# Exploring a minibinder against a TIM barrel domain protein

The binder covers a strand near the target's N-terminus, along with adjacent hydrophobic side chains and parts of a nearby helix and loop. The target is a xylose isomerase-like TIM barrel domain-containing protein from a Clostridia bacterium, possibly just one domain of it.

Target sequence: MSTQFKLGINAGFAINRFPEPEVWLRIVGKELGLKYVQFVIDLLNPFLPKIVIDREVEKIKKNAVKYDIKIDTTFTGAFTRINHLMHPDNLQRKVWLGWFKRWFKISADLGARGSGGHFGENLLDHK

Starting 65-residue minibinder: SKIETRILFLDVDDLDLPKDEKKEEIKEAFKKAFAQLGIKVTVTIDENGKMTITSDNPNVTIDTN

Here is the predicted structure of the unmutated complex.
């Protein structure tokens, strides 16, 4: 078994620094010379209005093509440390299921082959 | 041949951009990331700034293109 590594970067460096996809994708492709990005929820929350999400996804896809970058995977990070899908309140579980459905659609629209994240413990009274 | 392809993603939240030193930061980040996988690598940068990464493991190759 041989393993070939390709090199990429998590987009976390852009949080609170480079909000526009044209900028952070140019940094990755032109300044760092990398071809793969792991996109992060911090840069696009799925609960934003659909018009905002669609516009941002279009910007990311356009600039990824421009700089020859693949959005290979997506990552939810610390936002999902709380186990939202195991929340004791049924209404919250339903809302968060909708949130994950939106996130997976965003991930697929970006062309990602998968999505990962931290998923927290059960929120039931476990001290 | 049986080749597994993996993508190694850097996680460098404090990358100071733009700077002339950003390639050296990335070089050290990759050495650290591979070390966490138990893989020792040698990272070289030629006079044109092109980075090459090689492993001491004969079953590992790193594509820097």
């Amino acid at each position: 078994m041989s393993t070939q590594f390709k090199l990429g970067i998590n987009a976390g460096f852009a949080i609170n620094r480079f909000p526009e996809p044209e900028v952070w994708l140019r940094i990755v492709g032109k300044e760092l010379g990398l071809k793969y990005v792991q996109f992060v929820i911090d840069l696009l929350n799925p609960f934003l209005p659909k018009i905002v999400i669609d516009r941002e996804v279009e910007k990311i896809k356009k600039n990824a093509v421009k700089y020859d970058i693949k959005i290979d995977t997506t990552f939810t990070g610390a936002f999902t440390r709380i186990n939202h899908l195991m929340h004791p309140d049924n209404l919250q579980r339903k809302v968060w299921l909708g949130w994950f459905k939106r996130w997976f659609k965003i991930s697929a629209d970006l062309g990602a082959r998968g999505s990962g994240g931290h998923f927290g413990e059960n929120l039931l009274d476990h001290k | 041949s049986k080749i597994e392809t993996r993508i190694l993603f850097l996680d460098v939240d404090d990358l100071d951009l733009p700077k002339d030193e950003k390639k050296e930061e990335i070089k050290e980040a990759f050495k650290k990331a591979f070390a966490q996988l138990g893989i020792k690598v040698t990272v070289t940068i030629d006079e044109n700034g092109k980075m090459t990464i090689t492993s001491d493991n004969p079953n590992v190759t790193i594509d820097t293109n």

The binder's first and fourth strands pair with the target strand through backbone hydrogen bonds, while its first helix lays side chains against the target. All structures and effects here are computed, and none has been confirmed by experiment. Each variant makes substitutions in the incumbent, the best binder so far.

## 1. What does F34L do in the binder's first helix?

Prediction: Predicted affinity decreases sharply, and the starting design remains the incumbent. Binder Phe34 rests against target Phe5 and Leu7, whereas the leucine variant cannot be placed with confidence. The smaller side chain probably fills this hydrophobic patch less well than the ring.

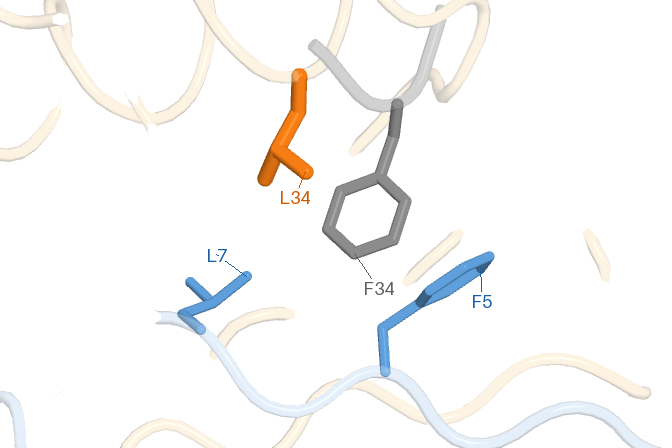
F34L beside target Phe5 and Leu7, with the old side chain gray, the new one orange and target residues blue. Throughout, dashed lines are the polar contacts of just the one model drawn; the text goes by what most predictions agree on, which may be fewer bonds.

## 2. How does L8Y affect the first strand?

Prediction: Predicted affinity decreases, so the substitution is dropped. Binder Leu8 forms backbone hydrogen bonds with target Lys6 and Gly8. With tyrosine, the binding arrangement becomes uncertain, perhaps because a bulky ring crowds the paired strands.

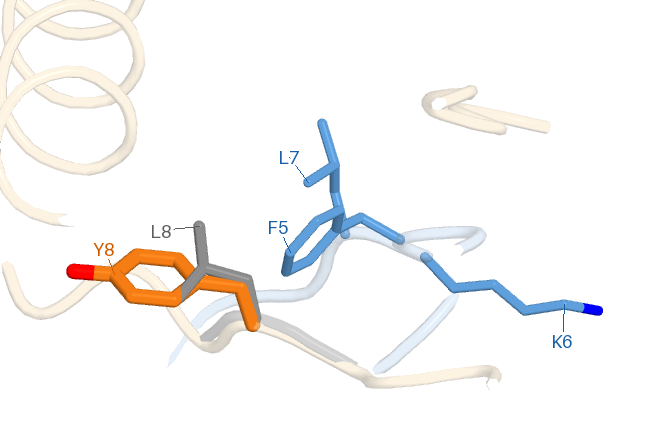
L8Y with target Phe5, Lys6 and Leu7.

## 3. What follows from L17I in a loop?

Prediction: Predicted affinity is essentially unchanged, and leucine stays. Binder Leu17 grazes target Arg17 and Phe18, while isoleucine settles against target Phe18 and Ile27. The added hydrophobic contact brings no evident advantage.

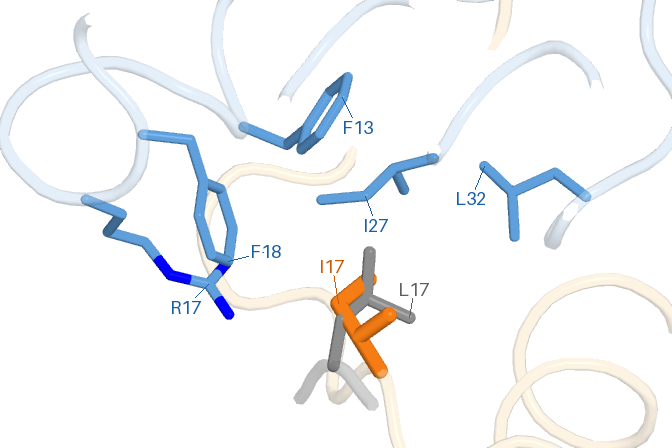
L17I among target Phe13, Arg17, Phe18, Ile27 and Leu32.

## 4. What happens with L8I/D14S/N59D?

Prediction: Predicted affinity holds level, and the incumbent stands. Binder Ile8 retains the backbone bonds to target Lys6 and Gly8 and adds contact with Leu7. In the binder's loops, position 14 still brushes target Arg17, and position 59 keeps its backbone bond to target Thr3. Isoleucine appears to be an acceptable aliphatic replacement, at least in this combination.

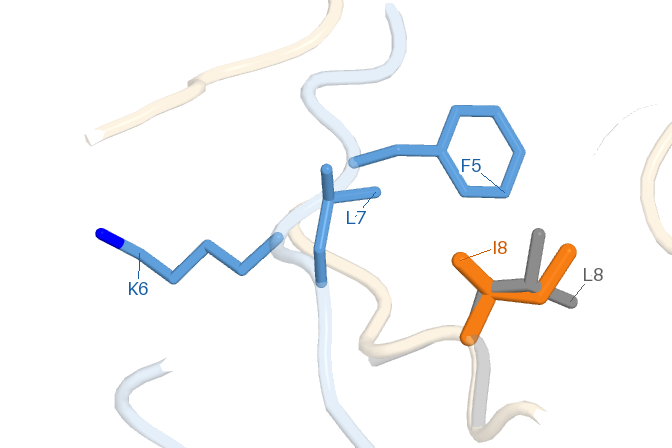
L8I with target Phe5, Lys6 and Leu7.

## 5. How does L8F fare?

Prediction: Predicted affinity decreases, and leucine is retained. The variant has no dependable binding geometry, leaving the backbone bonds to target Lys6 and Gly8 in doubt. Since phenylalanine behaves like tyrosine here, ring bulk is a likelier cause than tyrosine's hydroxyl.

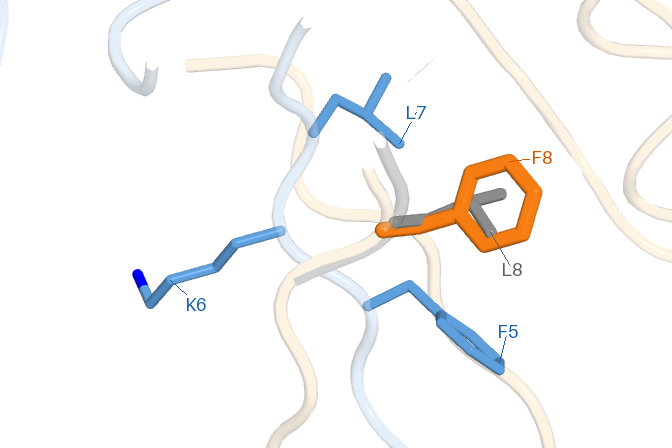
L8F beside target Phe5, Lys6 and Leu7.

## 6. What does L10H do farther along the strand?

Prediction: A large decrease in predicted affinity rules this variant out. Binder Leu10 pairs through its backbone with target Gly8 and Asn10 and lies against Ile9. Histidine leaves the complex poorly defined, suggesting that a polar ring is ill suited to this hydrophobic neighbor.

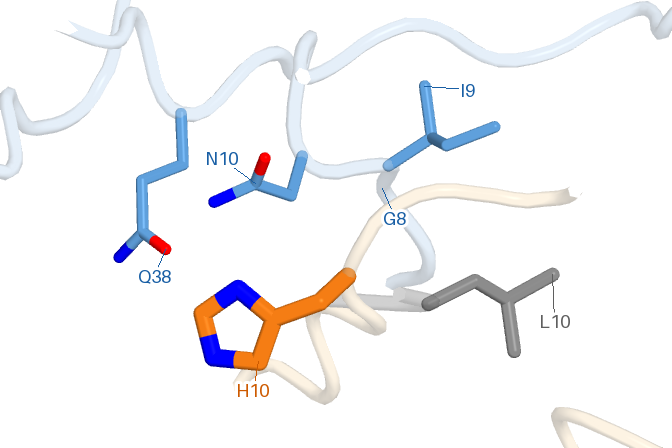
L10H, overlaid on the incumbent's pose, with target Gly8, Ile9, Asn10 and Gln38.

## 7. What is the effect of I62S in the fourth strand?

Prediction: Predicted affinity decreases steeply, so isoleucine stays. Binder Ile62 contacts target Leu7, and no reliable placement emerges with serine. A small polar side chain probably leaves a gap in the hydrophobic cluster around that leucine.

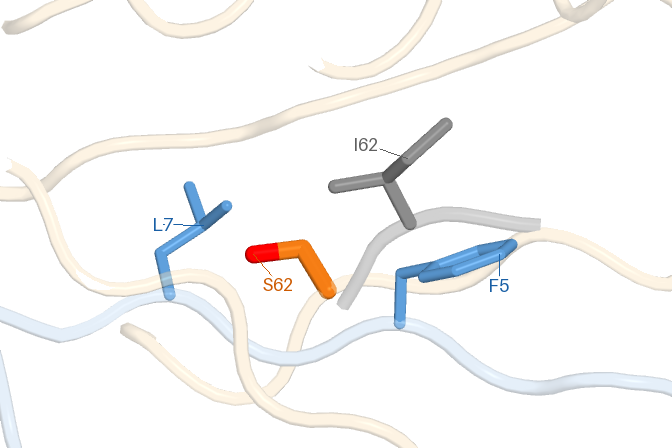
I62S near target Phe5 and Leu7.

## 8. How does I3L affect the start of the first strand?

Prediction: There is little change in predicted affinity, and the substitution is not adopted. Binder Ile3 skims target Ser2 and Gln4, whereas leucine makes fuller contact with Ser2 and Thr3. These small polar residues may offer little hydrophobic surface to bury.

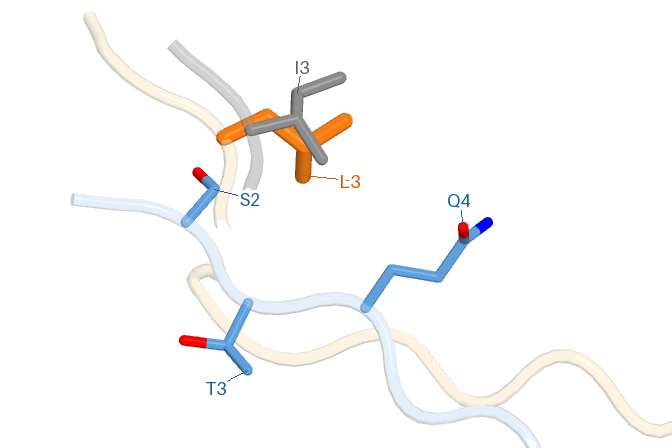
I3L with target Ser2, Thr3 and Gln4.

## 9. What comes of D13V/T61Q/D63W?

Prediction: Predicted affinity decreases, and the set is discarded. Binder loop residue Asp13 hydrogen-bonds through its backbone to target Arg17, but valine has no lasting contact. In the fourth strand, Gln61 keeps the backbone bonds to target Thr3 and Phe5, and Trp63 still touches target Gln4 and bonds to Phe5. The lost loop bond could matter, though no substitution is isolated.

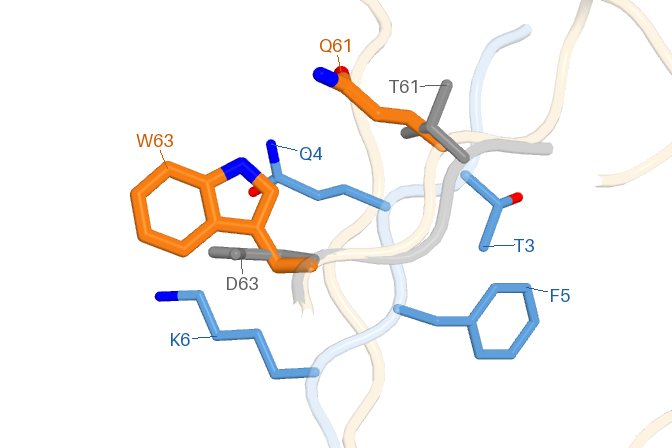
T61Q/D63W alongside target Thr3, Gln4, Phe5 and Lys6.

## 10. What does the charge reversal K22D do?

Prediction: Predicted affinity stays about the same, leaving the incumbent in place. Lys22, in the binder's first helix, forms a salt bridge with target Glu31 and touches Leu32. Aspartate maintains neither interaction, which suggests that these lysine contacts contribute little.

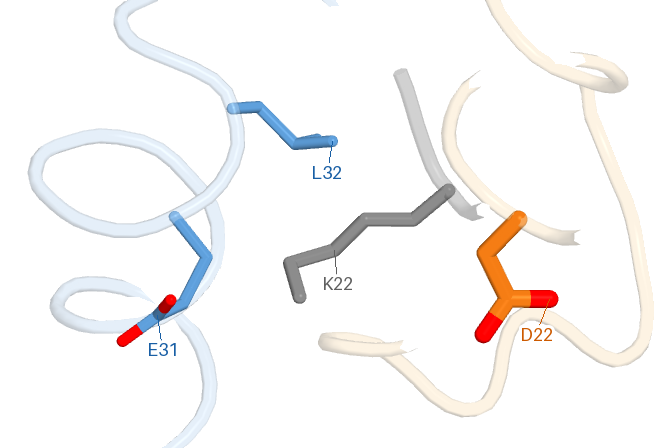
K22D near target Glu31 and Leu32.

## 11. How does R6Y/L8A/N65F fare?

Prediction: Predicted affinity decreases greatly, and nothing is carried forward. Binder Arg6 lies against target Thr3 and Phe5 and, with binder Leu8, supplies backbone bonds to target Gln4, Lys6 and Gly8. The binder's terminal Asn65 only brushes target Lys35. The variant cannot be docked reliably. Disturbed strand packing is plausible, but the individual effects are unknown.

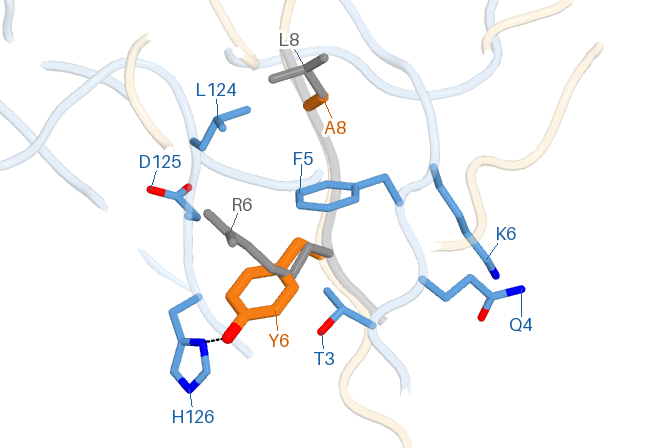
R6Y/L8A with target Thr3 through Lys6 and Leu124 through His126.

## 12. What happens with I3T?

Prediction: Predicted affinity hardly moves, so isoleucine remains. Like isoleucine, threonine makes only glancing contact with target Ser2 and Gln4. Together with I3L, this suggests that binder position 3 accepts both aliphatic and small polar side chains.

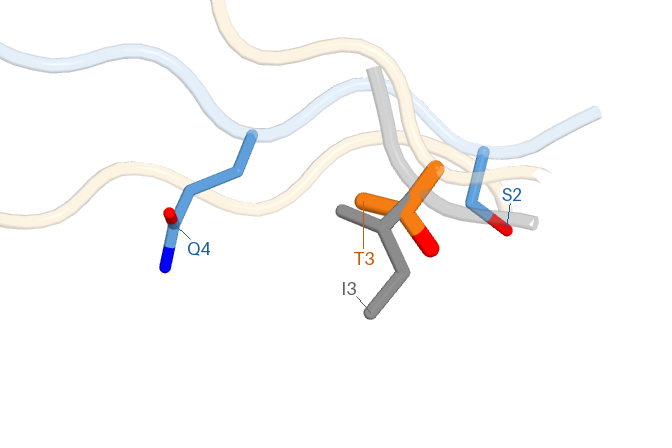
I3T beside target Ser2 and Gln4.

## 13. What does L37I change in the first helix?

Prediction: The variant roughly matches the incumbent in predicted affinity and is not kept. Either isomer rests on target Phe5. Elsewhere, binder Leu17 gains contact with target Leu32, while binder Lys22 and Phe30 lose contact with target Leu32 and Leu34, respectively. Branching seems unimportant at position 37.

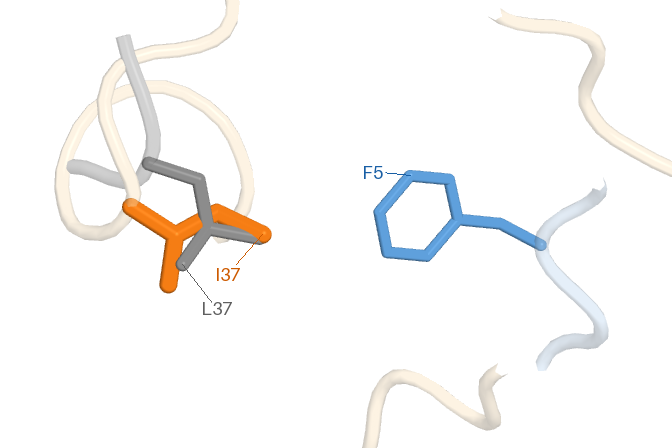
L37I against target Phe5.

## 14. What follows from F9H/L15Q/T61Y?

Prediction: Predicted affinity decreases sharply, and the incumbent holds. Binder Phe9 reaches from the first strand to target Gly8, Ile9, Tyr36, Val37, Gln38 and Asp72. The backbone of binder Leu15 bonds to target Arg17, and that of binder Thr61 to target Thr3 and Phe5. No trustworthy arrangement emerges for the variant. Making the broadly engaged ring smaller and more polar is a plausible cause, but the other substitutions may contribute.

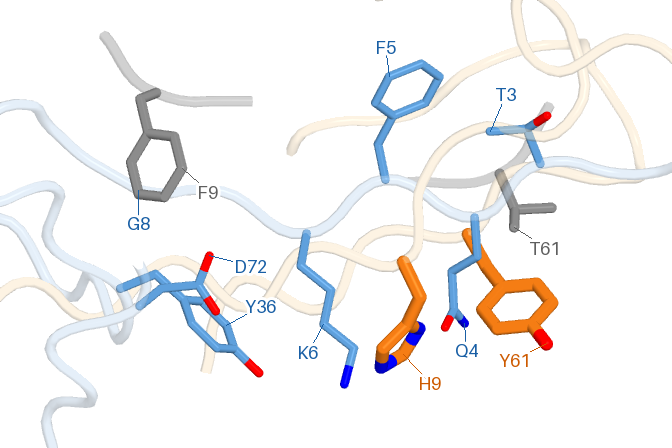
F9H/T61Y, overlaid on the incumbent's pose, with target Thr3 through Lys6, Gly8, Tyr36 and Asp72.

## 15. What does N59D do alone?

Prediction: Predicted affinity is effectively unaltered, and asparagine stays. This binder loop position keeps its backbone bond to target Thr3, which probably explains why the new charge is tolerated. Elsewhere, binder Lys22 loses contact with target Leu32.

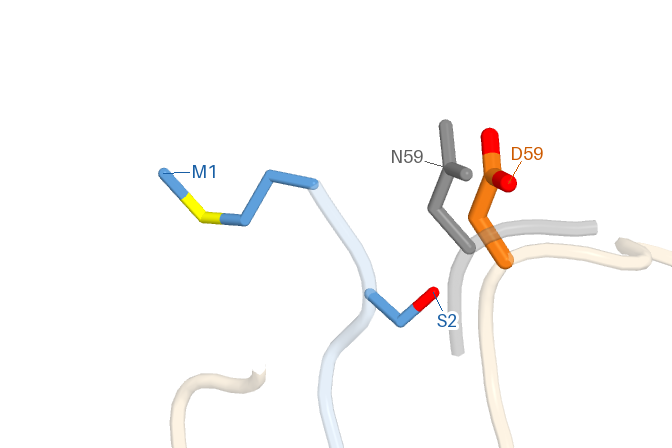
N59D near target Met1 and Ser2.

## 16. How does R6I/D11K/I26Y fare?

Prediction: The decrease in predicted affinity is large, so the set is dropped. Binder Arg6 pairs with the target strand and contacts its Thr3 and Phe5. Binder loop residue Asp11 grazes target Asn10, and binder helix residue Ile26 meets target Leu32. The variant's placement is too uncertain to assign a cause. Both variants that replace Arg6 fare badly, but each carries other substitutions.

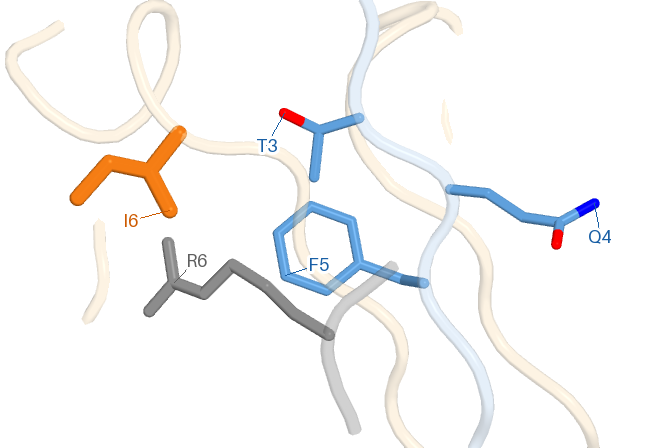
R6I, overlaid on the incumbent's pose, with target Thr3, Gln4 and Phe5.

## 17. What does P18S do just before the first helix?

Prediction: Predicted affinity increases, and this variant becomes the incumbent. Neither proline nor serine holds a steady contact with the target, and binder Lys22 loses its contact with target Leu32, so the contacts do not explain the gain. Serine may let the loop relax or help cap the helix.

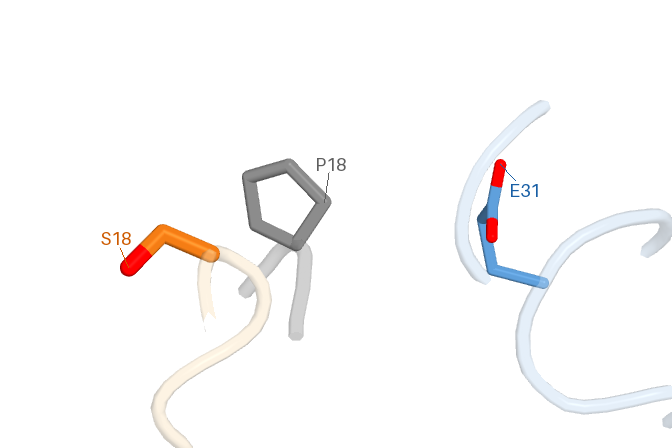
P18S with target Glu31.

## 18. What happens on adding K22R/K23R/E25I?

Prediction: Predicted affinity increases greatly, and all three helix substitutions join P18S in the incumbent. Binder Arg22 preserves lysine's packing and salt bridge with target Glu31 and also reaches target Ile27. Where binder Lys23 only skims Glu31, Arg23 hydrogen-bonds to its backbone. Position 25 has no steady target contact before or after.

The neighboring binder loop also shifts. Its Val12 gains a backbone bond to target Phe13, its Asp16 meets target Arg17, and its Leu15 trades target Arg17 and Leu32 for Phe13. Binder Leu10 loses contact with target Ile9. Arginine's reach and multiple hydrogen-bond donors may suit the end of the target helix, but the gain belongs to the whole set.

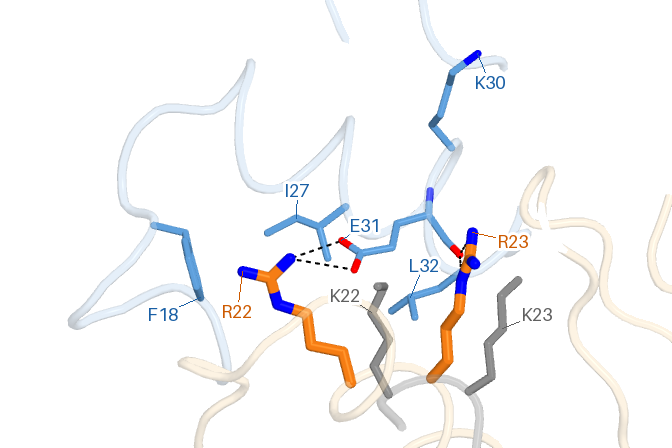
K22R/K23R with target Phe18, Ile27, Lys30, Glu31 and Leu32.

## 19. What does M51L do in the third strand?

Prediction: Predicted affinity increases, and the substitution is carried forward. Binder Met51 contacts target Leu34, while leucine also reaches target Leu7 and Gly33. Its branched shape probably fits this hydrophobic surface more closely.

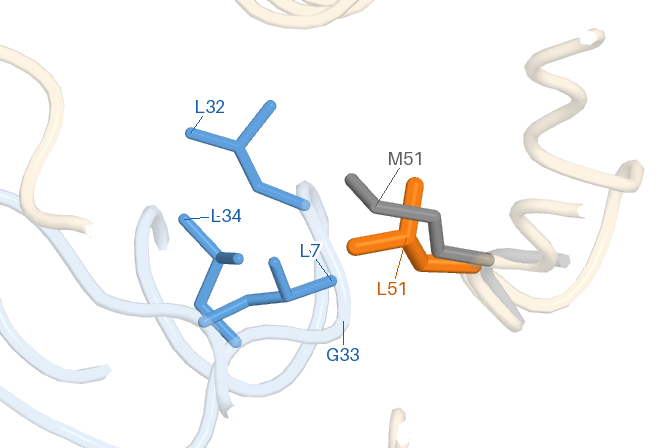
M51L among target Leu7, Leu32, Gly33 and Leu34.

## What does this target want from a binder?

The best design carries P18S/K22R/K23R/E25I/M51L. Its interface is modelled with confidence, and its predicted affinity is far above that of the starting design.

Final sequence: SKIETRILFLDVDDLDLSKDERREIIKEAFKKAFAQLGIKVTVTIDENGKLTITSDNPNVTIDTN

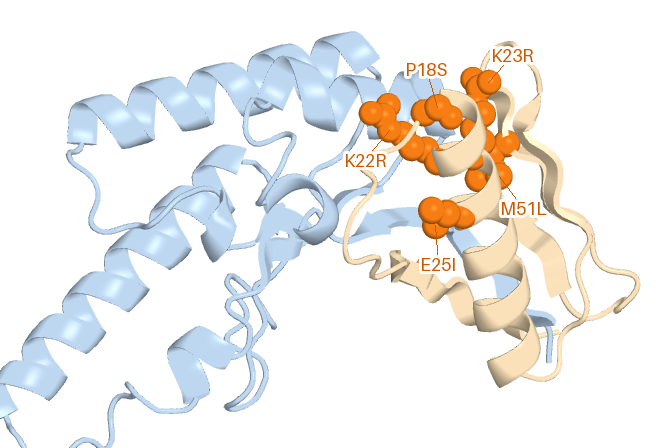
The final complex, with the target pale blue, the binder pale orange and side chains that differ from the start shown as orange spheres.

The predictions favor backbone pairing with the target from Ser2 to Asn10, supported by hydrophobic packing. Around target Phe5, Leu7 and Leu34, they favor an aromatic ring at binder position 34, aliphatic side chains at 37 and 62, and leucine at 51. In the first strand, they favor leucine or isoleucine at 8 and leucine at 10, which again touches target Ile9 in the final complex. Binder Phe9 also looks worth preserving, though it is never changed alone.

Near target Glu31, the favored combination is arginine at binder positions 22 and 23 with isoleucine at 25, preceded by serine at 18. Positions 3 and 59 appear tolerant. The predictions argue against aromatic bulk at 8, polar replacements at 10 or 62, and trading the ring at 34 for a smaller aliphatic side chain.